# Shaping a minibinder against kinesin light chain

Our target is kinesin light chain from leotiomyceta, possibly a single domain of it: MANLASTYWNQGRWDEAETLQVQVMKISKTKLGEDHPSMLTILANLASTYWNQGRWDEAERLEVQVMETRKTRLGVDHPSTLTSMHNLAYTVKSLGRRCEALDLMTCCASLRERVLGSQHPDTKSSKEATELWQQDD

We start from this minibinder: ESAAEIIVRLMEIAFPGDIEFYFELFFELGPEDSDDPEILEKLEKLLEKLIEEEDDPEIKEELQEQLDKVREKMA

Every structure and outcome here reflects a computed picture of the interface, not a measurement at the bench.

## The end of helix 1 and the turn into helix 2

Round 1 makes two mutations in the binder, E12Y in helix 1 and I19V in helix 2. Neither original residue has a lasting contact with the target. The result is a large predicted loss, and the variant cannot be placed on the target with confidence. The contacts don't explain why. The starting design remains our template, the best design so far, on which the next mutations are made.

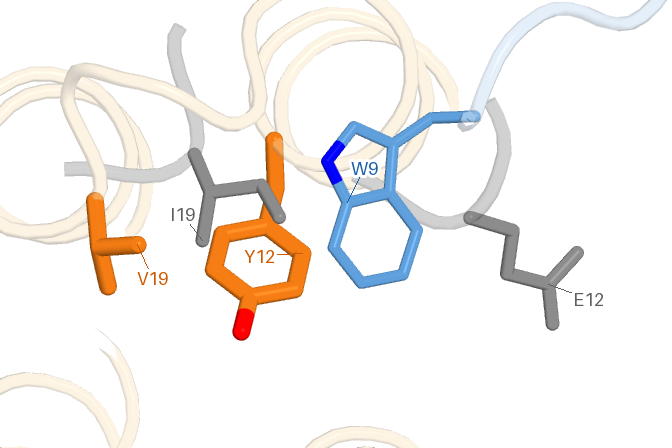
E12Y and I19V near the target's W9, overlaid on the template's pose, with old side chains in gray, new ones in orange and the target in blue. Throughout, dashed lines are the polar contacts of just the one model drawn; a bond that most other predictions lack is treated as absent in the text.

Round 2 pairs F15Y, in the loop after helix 1, with D18E in helix 2. The binder's F15 rests against the target's W9 and W14, while its D18 only grazes the target's N45. This pair is predicted to be advantageous, and it becomes the template. Y15 now hydrogen-bonds to the target's N52, E18 lies against the target's N45, and the binder's unchanged Y22 gains a hydrogen bond to the target's Q21. An added hydroxyl and a longer acidic side chain plausibly reach polar partners more easily, though we can't divide the credit.

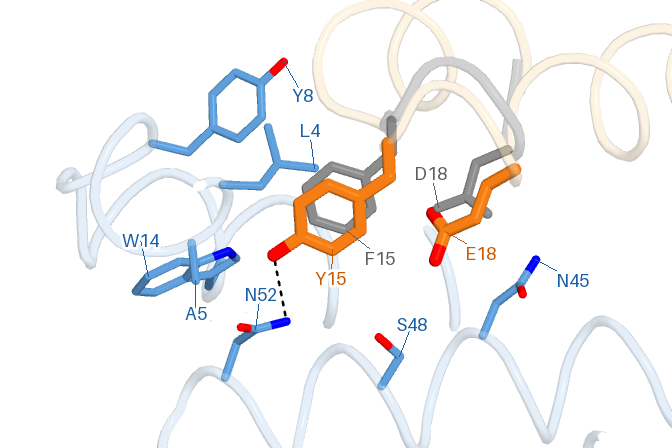
F15Y and D18E, with the target's W14, N45, S48 and N52.

## Along the faces of helices 1 and 2

In round 3 we change helix 2 with Y22H, E28R and L29A. The binder's Y22 hydrogen-bonds to the target's Q21 and N45, E28 hydrogen-bonds to the target's S38, and L29 leans on the target's K31 and L32. The set is computed to be strongly unfavorable, and no reliable binding arrangement emerges. Each mutation offers a possible cause: histidine has less reach than tyrosine, arginine reverses a charge, and alanine gives up most of leucine's nonpolar surface.

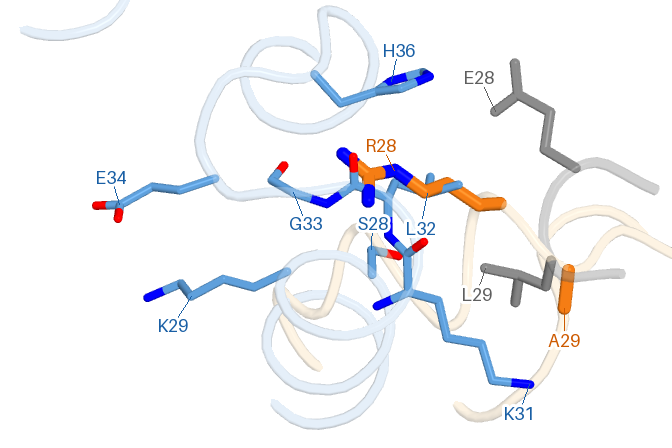
E28R and L29A on the template's pose, beside the target's K31, L32 and H36.

Round 4 brings I13L, L25M and E28S. In the template, I13 sits against the target's R13, E16 and A17, L25 touches the target's I42, and E28 bonds to the target's S38. We get a large predicted loss. L13 keeps the same neighbors and M25 even adds the target's V24, but S28 in the binder merely brushes the target's L32. The bond to S38 is gone, as is the one from the binder's Y22 to the target's Q21. Perhaps extra packing cannot make up for those polar links.

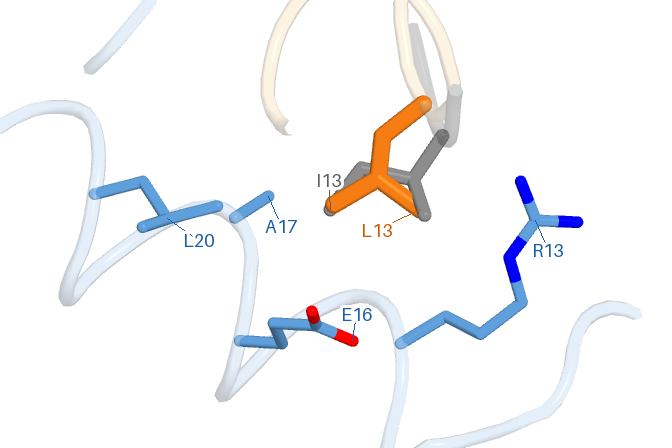
I13L among the target's R13, E16, A17 and L20.

Round 5 tries L10I and F21L. The binder's L10 nestles among the target's L20, Q21 and V24, and its F21 covers the target's S38, T41 and I42. These mutations are predicted to be severely damaging, leaving no dependable placement. Both replacements are still hydrophobic, so shape is the likely issue: isoleucine branches close to the backbone, and leucine lacks the broad face of a ring.

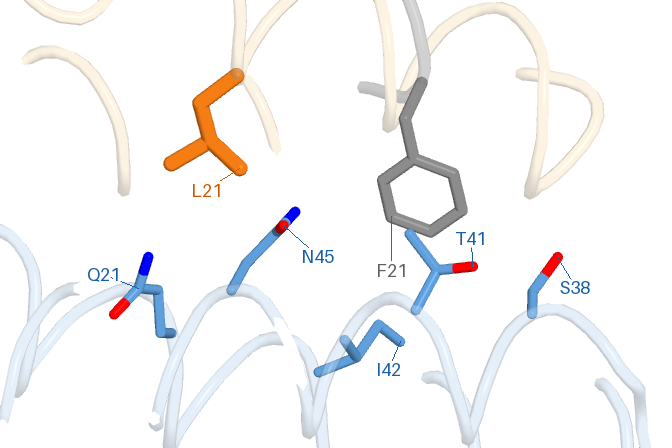
F21L, overlaid on the template's pose, with the target's S38, T41 and I42.

For round 6, the mutations are L25S and, in helix 3, E32D. The binder's L25 meets the target's I42, and its E32 forms a salt bridge with the target's K31. The predicted loss is large, and the binder's position becomes uncertain. Serine probably leaves a nonpolar patch poorly covered, and aspartate may be too short for the bridge.

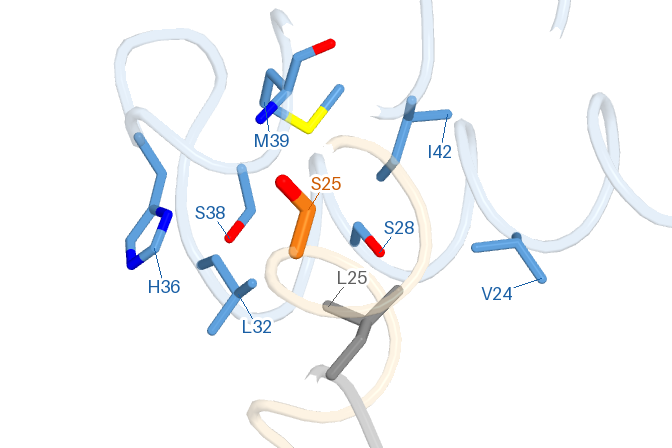
L25S on the template's pose, near the target's V24, L32 and I42.

Round 7 combines I6L, F21Y and E32Q. Beforehand, I6 touches the target's L20, Q23 and V24, F21 lies over the target's S38, T41 and I42, and E32 pairs with the target's K31. The combination is computed to be highly unfavorable. Y21 gains a hydrogen bond to the backbone of the target's S38, and the binder's I7 settles against the target's V24. But L6 lets go of the target's L20, and neutral Q32 holds no steady contact. Those losses may outweigh the new bond.

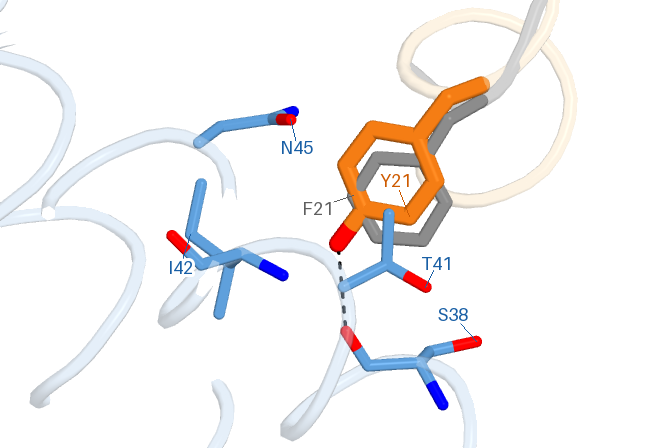
F21Y with the target's S38, T41, I42 and N45.

In round 8 we make L10K and E18S, replacing the leucine that meets the target's L20, Q21 and V24 and the glutamate that rests on its N45. This is predicted to be very damaging, with no trustworthy complex to inspect. Burying a lysine's charge among mostly nonpolar neighbors would be costly, though the shorter serine could contribute too.

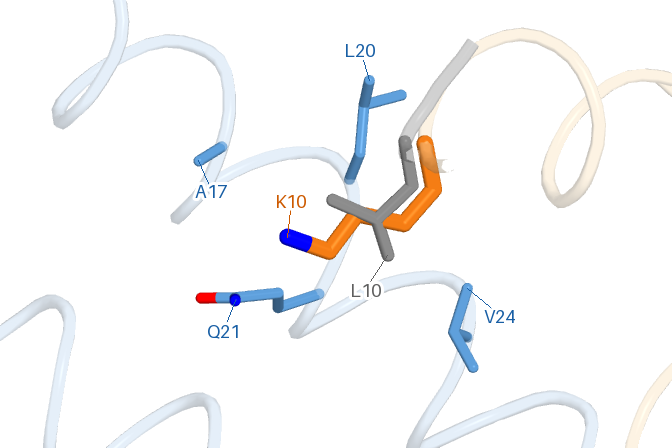
L10K beside the target's A17, L20, Q21 and V24.

Round 9 introduces L10M, L25Y and E28S. The old residues contact, respectively, the target's L20, Q21 and V24 patch, its I42 and its S38. The outcome is a predicted loss. Y25 keeps the target's I42, adds its V24 and hydrogen-bonds to its S28. Meanwhile M10 leaves V24, which the binder's I7 takes up, and the binder's new serine finds no steady partner. The binder's I6 and Y22 also lose the target's L20 and Q21, respectively. There appears to be room for tyrosine, but the rearrangement as a whole seems to cost more than it returns.

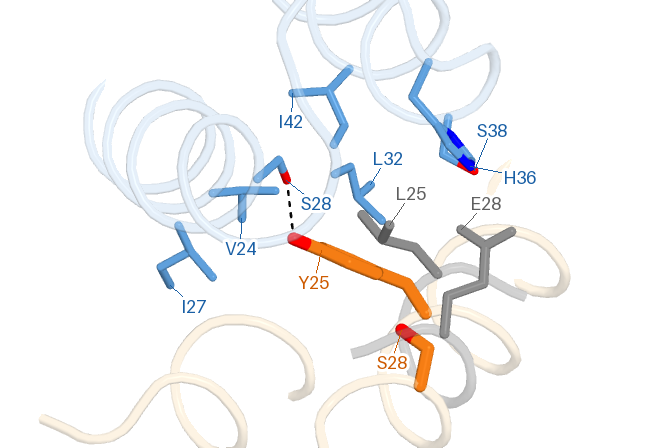
L25Y and E28S, with the target's V24, S28, S38 and I42.

Round 10 runs along helix 2 with E18T, F21L and L29D. Here E18 touches the target's N45, F21 the target's S38, T41 and I42, and L29 the target's K31 and L32. We see a large predicted loss and no convincing docked arrangement. Both variants carrying F21L have now behaved this way, which suggests that the ring matters. Still, threonine and aspartate are also weaker helix formers than the residues they replace.

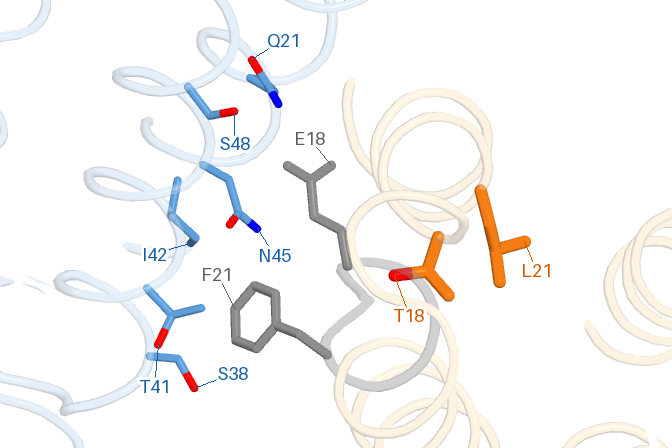
F21L and E18T on the template's pose, with the target's T41, I42 and N45.

Round 11 makes A3F, L10F and E28N. The binder's A3 sits against the target's I27, L10 against the target's L20, Q21 and V24, and E28 bonds to the target's S38. The trio is computed to be strongly unfavorable, and where the binder would sit is unclear. The new rings may crowd helix 1 away from the target, while asparagine may fall short of S38.

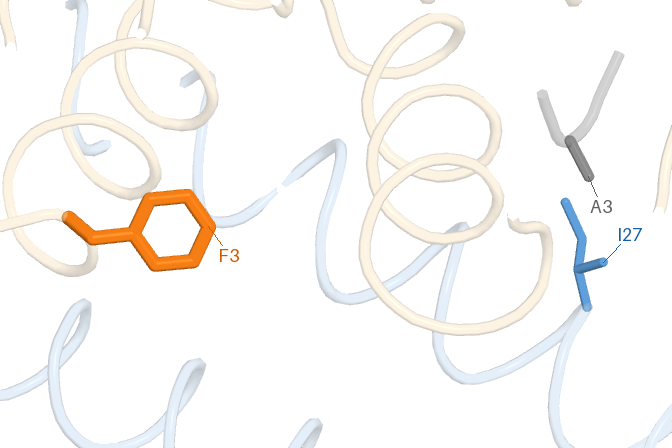
A3F next to the target's I27, overlaid on the template's pose.

## The loop and its flanking helices

Round 12 joins L10V, Y15N and F21Y. In the template, L10 occupies the target's L20, Q21 and V24 patch, Y15 bonds to the target's N52, and F21 covers the target's S38, T41 and I42. This is predicted to be damaging. V10 loses the target's Q21, N15 only skims the target's A5, and Y21 again bonds to the backbone of the target's S38. The whole binder shifts, picking up contacts with the target's I27, V24 and L32 while its L25 and E28 lose their usual partners. The smaller residues at 10 and 15 may let it slide.

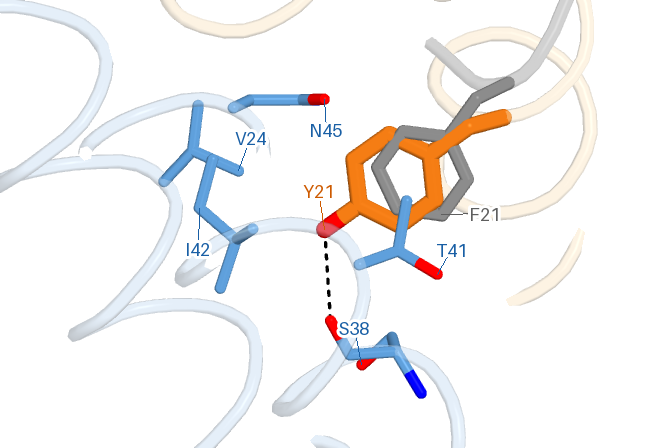
F21Y among the target's V24, S38, T41, I42 and N45.

Round 13 joins I13V, Y15L and K60R. The binder's I13 lies against the target's R13, E16 and A17, Y15 bonds to the target's N52, and K60, in helix 5, has no regular partner on the target. The result is a predicted gain, and all three mutations enter the template. V13 keeps its neighbors and adds a backbone hydrogen bond to the target's R13, while L15 trades the N52 bond for packing against the target's W14. Possibly the smaller valine lets the backbone approach while leucine suits the tryptophan's nonpolar face, but no mutation is tested alone.

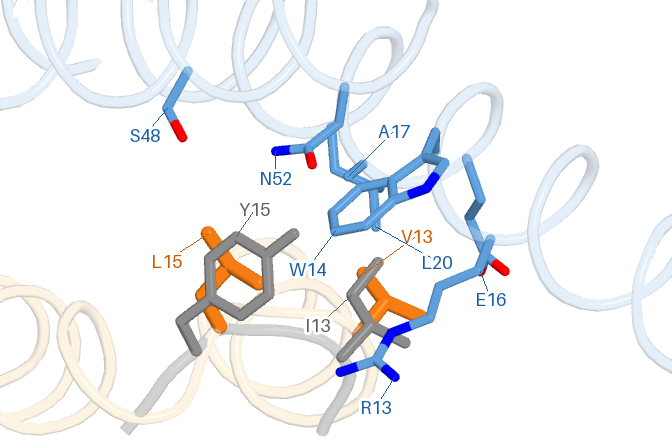
I13V and Y15L, with the target's R13, W14, E16, A17 and N52.

In round 14 we try I7F and I19V. The binder's I7 makes glancing contact with the target's V24, and its I19 has no steady contact. The pair is computed to be unfavorable. F7 does press against V24, but V13 stops packing against the target's R13. The binder's E28 also loses its bond to the target's S38, and its D33 loses a salt bridge to the target's K31. The bulkier ring may be acting as a wedge.

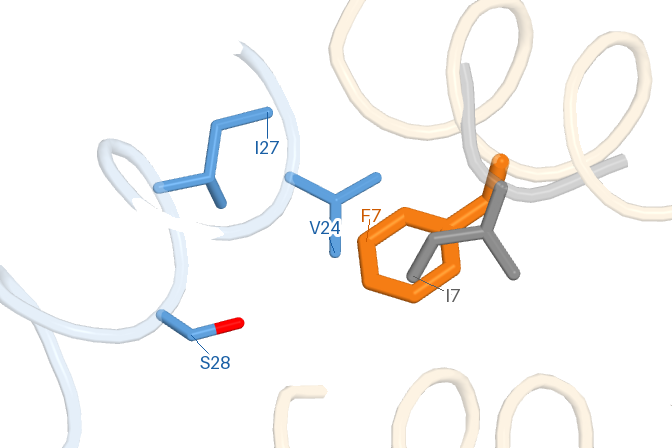
I7F near the target's V24, I27 and S28.

Round 15 takes I7F with L15M and K49R. The template's I7 grazes the target's V24, L15 rests on the target's W14, and K49, in helix 4, has no lasting target contact. This comes out as a predicted loss. F7 meets V24 and M15 keeps W14, yet the same links from the binder's E28 and D33 disappear. That repetition points toward I7F, the shared mutation.

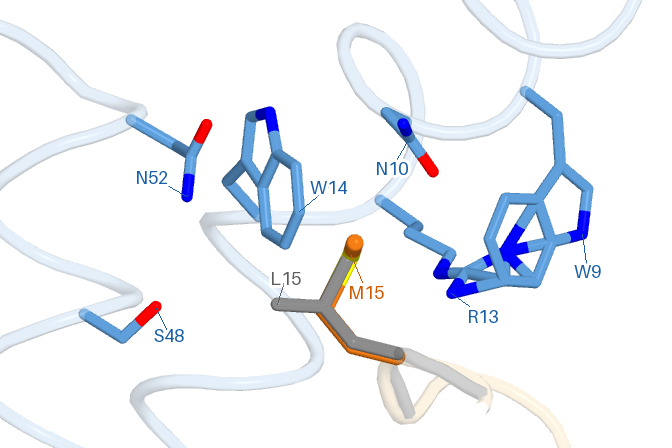
L15M with the target's W9, R13, W14 and N52.

Round 16 takes L15M with E48I and E52A. L15 is the binder's contact with the target's W14, while neither helix 4 glutamate steadily engages the target. The set is predicted to be tolerated, with essentially no change, and we keep the template. M15 still lies against W14, so methionine seems a workable substitute, which strengthens our suspicion of I7F in the previous round.

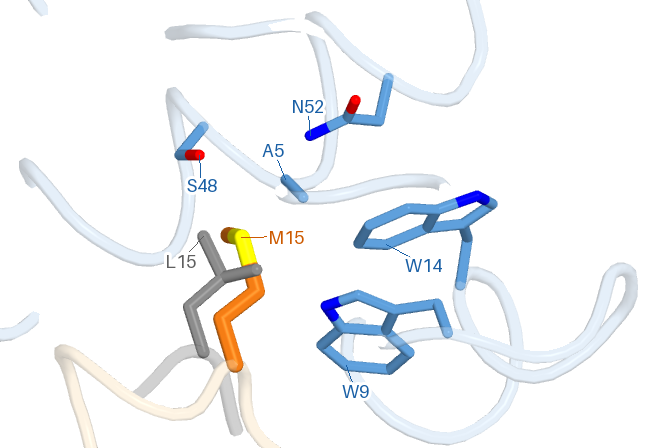
L15M beside the target's A5, W9, W14, S48 and N52.

## Helix 2, the rim and the outer surface

Round 17 makes E18Q, F21Q and E28L. The old residues touch, in turn, the target's N45, its S38, T41 and I42 patch, and its S38 through a hydrogen bond. The variant is computed to be unfavorable. Q18 stays on N45. The binder's Q21 keeps the target's T41 and bonds to its N45, but gives up S38 and I42, and L28 exchanges the hydrogen bond for contact with the target's L32. Leaving S38 and I42 less well covered is a plausible cause.

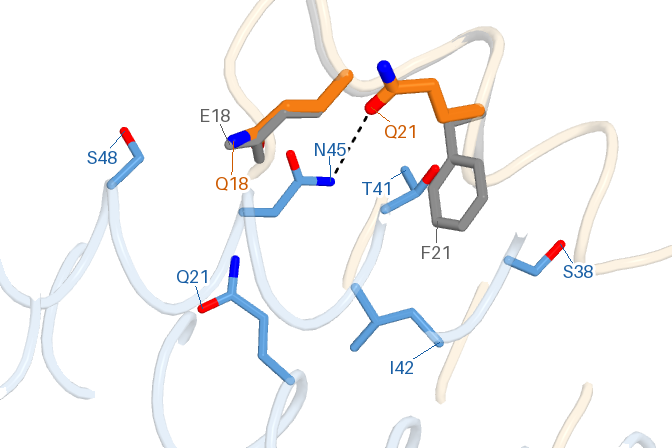
F21Q and E18Q, with the target's S38, T41, I42 and N45.

Round 18 brings A3Q, E28D and D33E. In the template, A3 touches the target's I27, E28 bonds to the target's S38, and D33 bridges to the target's K31. The predicted loss is large. Q3 keeps I27, but neither new acid holds a partner, and the binder's Y22 stops packing against the target's N45. New contacts appear from the binder's I6 and P16 to the target's I27 and W9, respectively. Since charge is conserved, the exact reach of the acids may matter, although A3Q could share the blame.

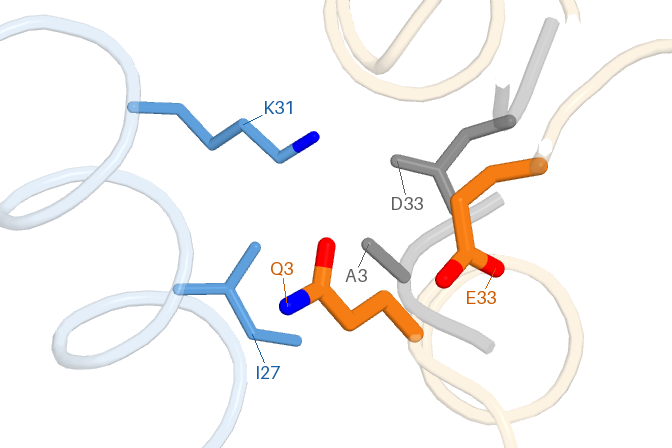
A3Q and D33E with the target's I27 and K31.

Round 19 changes helix 5 with D68A and K69E, where neither residue has a consistent target contact. The pair is predicted to be tolerated, leaving things about level, and the template stays. The new residues don't engage the target either, which probably explains the indifference.

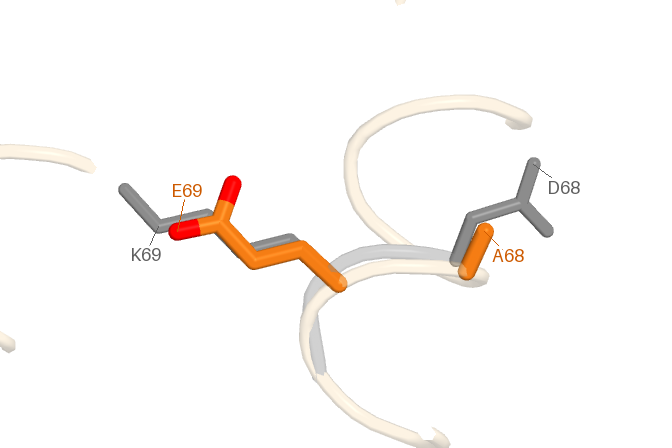
D68A and K69E, with no target residue close enough to draw.

## What this target wants from a binder

The best design overall comes from round 13. It carries I13V, F15L, D18E and K60R relative to the start, a large predicted gain, with a confidently modelled interface.

Here is its sequence: ESAAEIIVRLMEVALPGEIEFYFELFFELGPEDSDDPEILEKLEKLLEKLIEEEDDPEIREELQEQLDKVREKMA

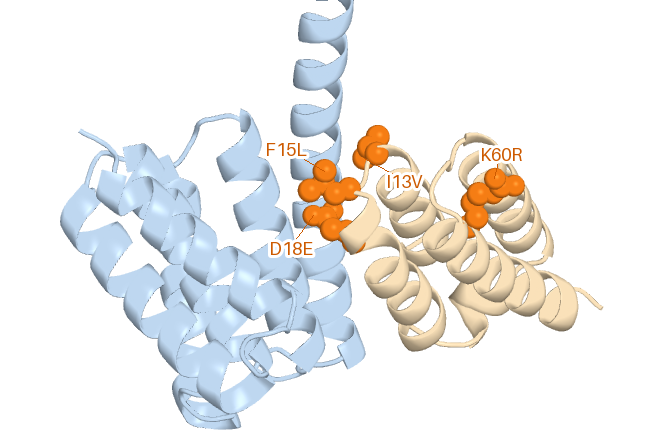
The whole final complex, with the target in pale blue, the binder in pale orange and side chains that differ from the start as orange spheres.

The predictions favor a closely fitted nonpolar face on helices 1 and 2, held by polar links. Because the mutations come in groups, preferences at single positions remain inferences.

On the binder's helix 1, they favor a small A3 against the target's I27 and leucine at 10 among the target's L20, Q21 and V24, flanked by the binder's I6 and R9. Every variant that replaces L10 is a predicted loss. Valine suits position 13, where it and the binder's A14 make backbone hydrogen bonds to the target's R13. At 15, leucine or methionine covers the target's W14.

On the binder's helix 2, they favor glutamate at 18 beside the target's N45, phenylalanine at 21 and leucine at 25 over the target's I42, and leucine at 29 against the target's K31 and L32. The polar links to preserve run from the binder's Y22 to the target's Q21 and N45, from its E28 to the target's S38, and from its D33, in helix 3, to the target's K31.

They argue against charge or an aromatic ring at binder position 10, a ring at 7, losing the ring at 21, a small polar residue at 25, and replacing E28. The positions tried in helices 4 and 5 look more forgiving. And they advise judging any new contact by what happens around it, since several variants gain a hydrogen bond or extra packing and are still predicted to lose overall.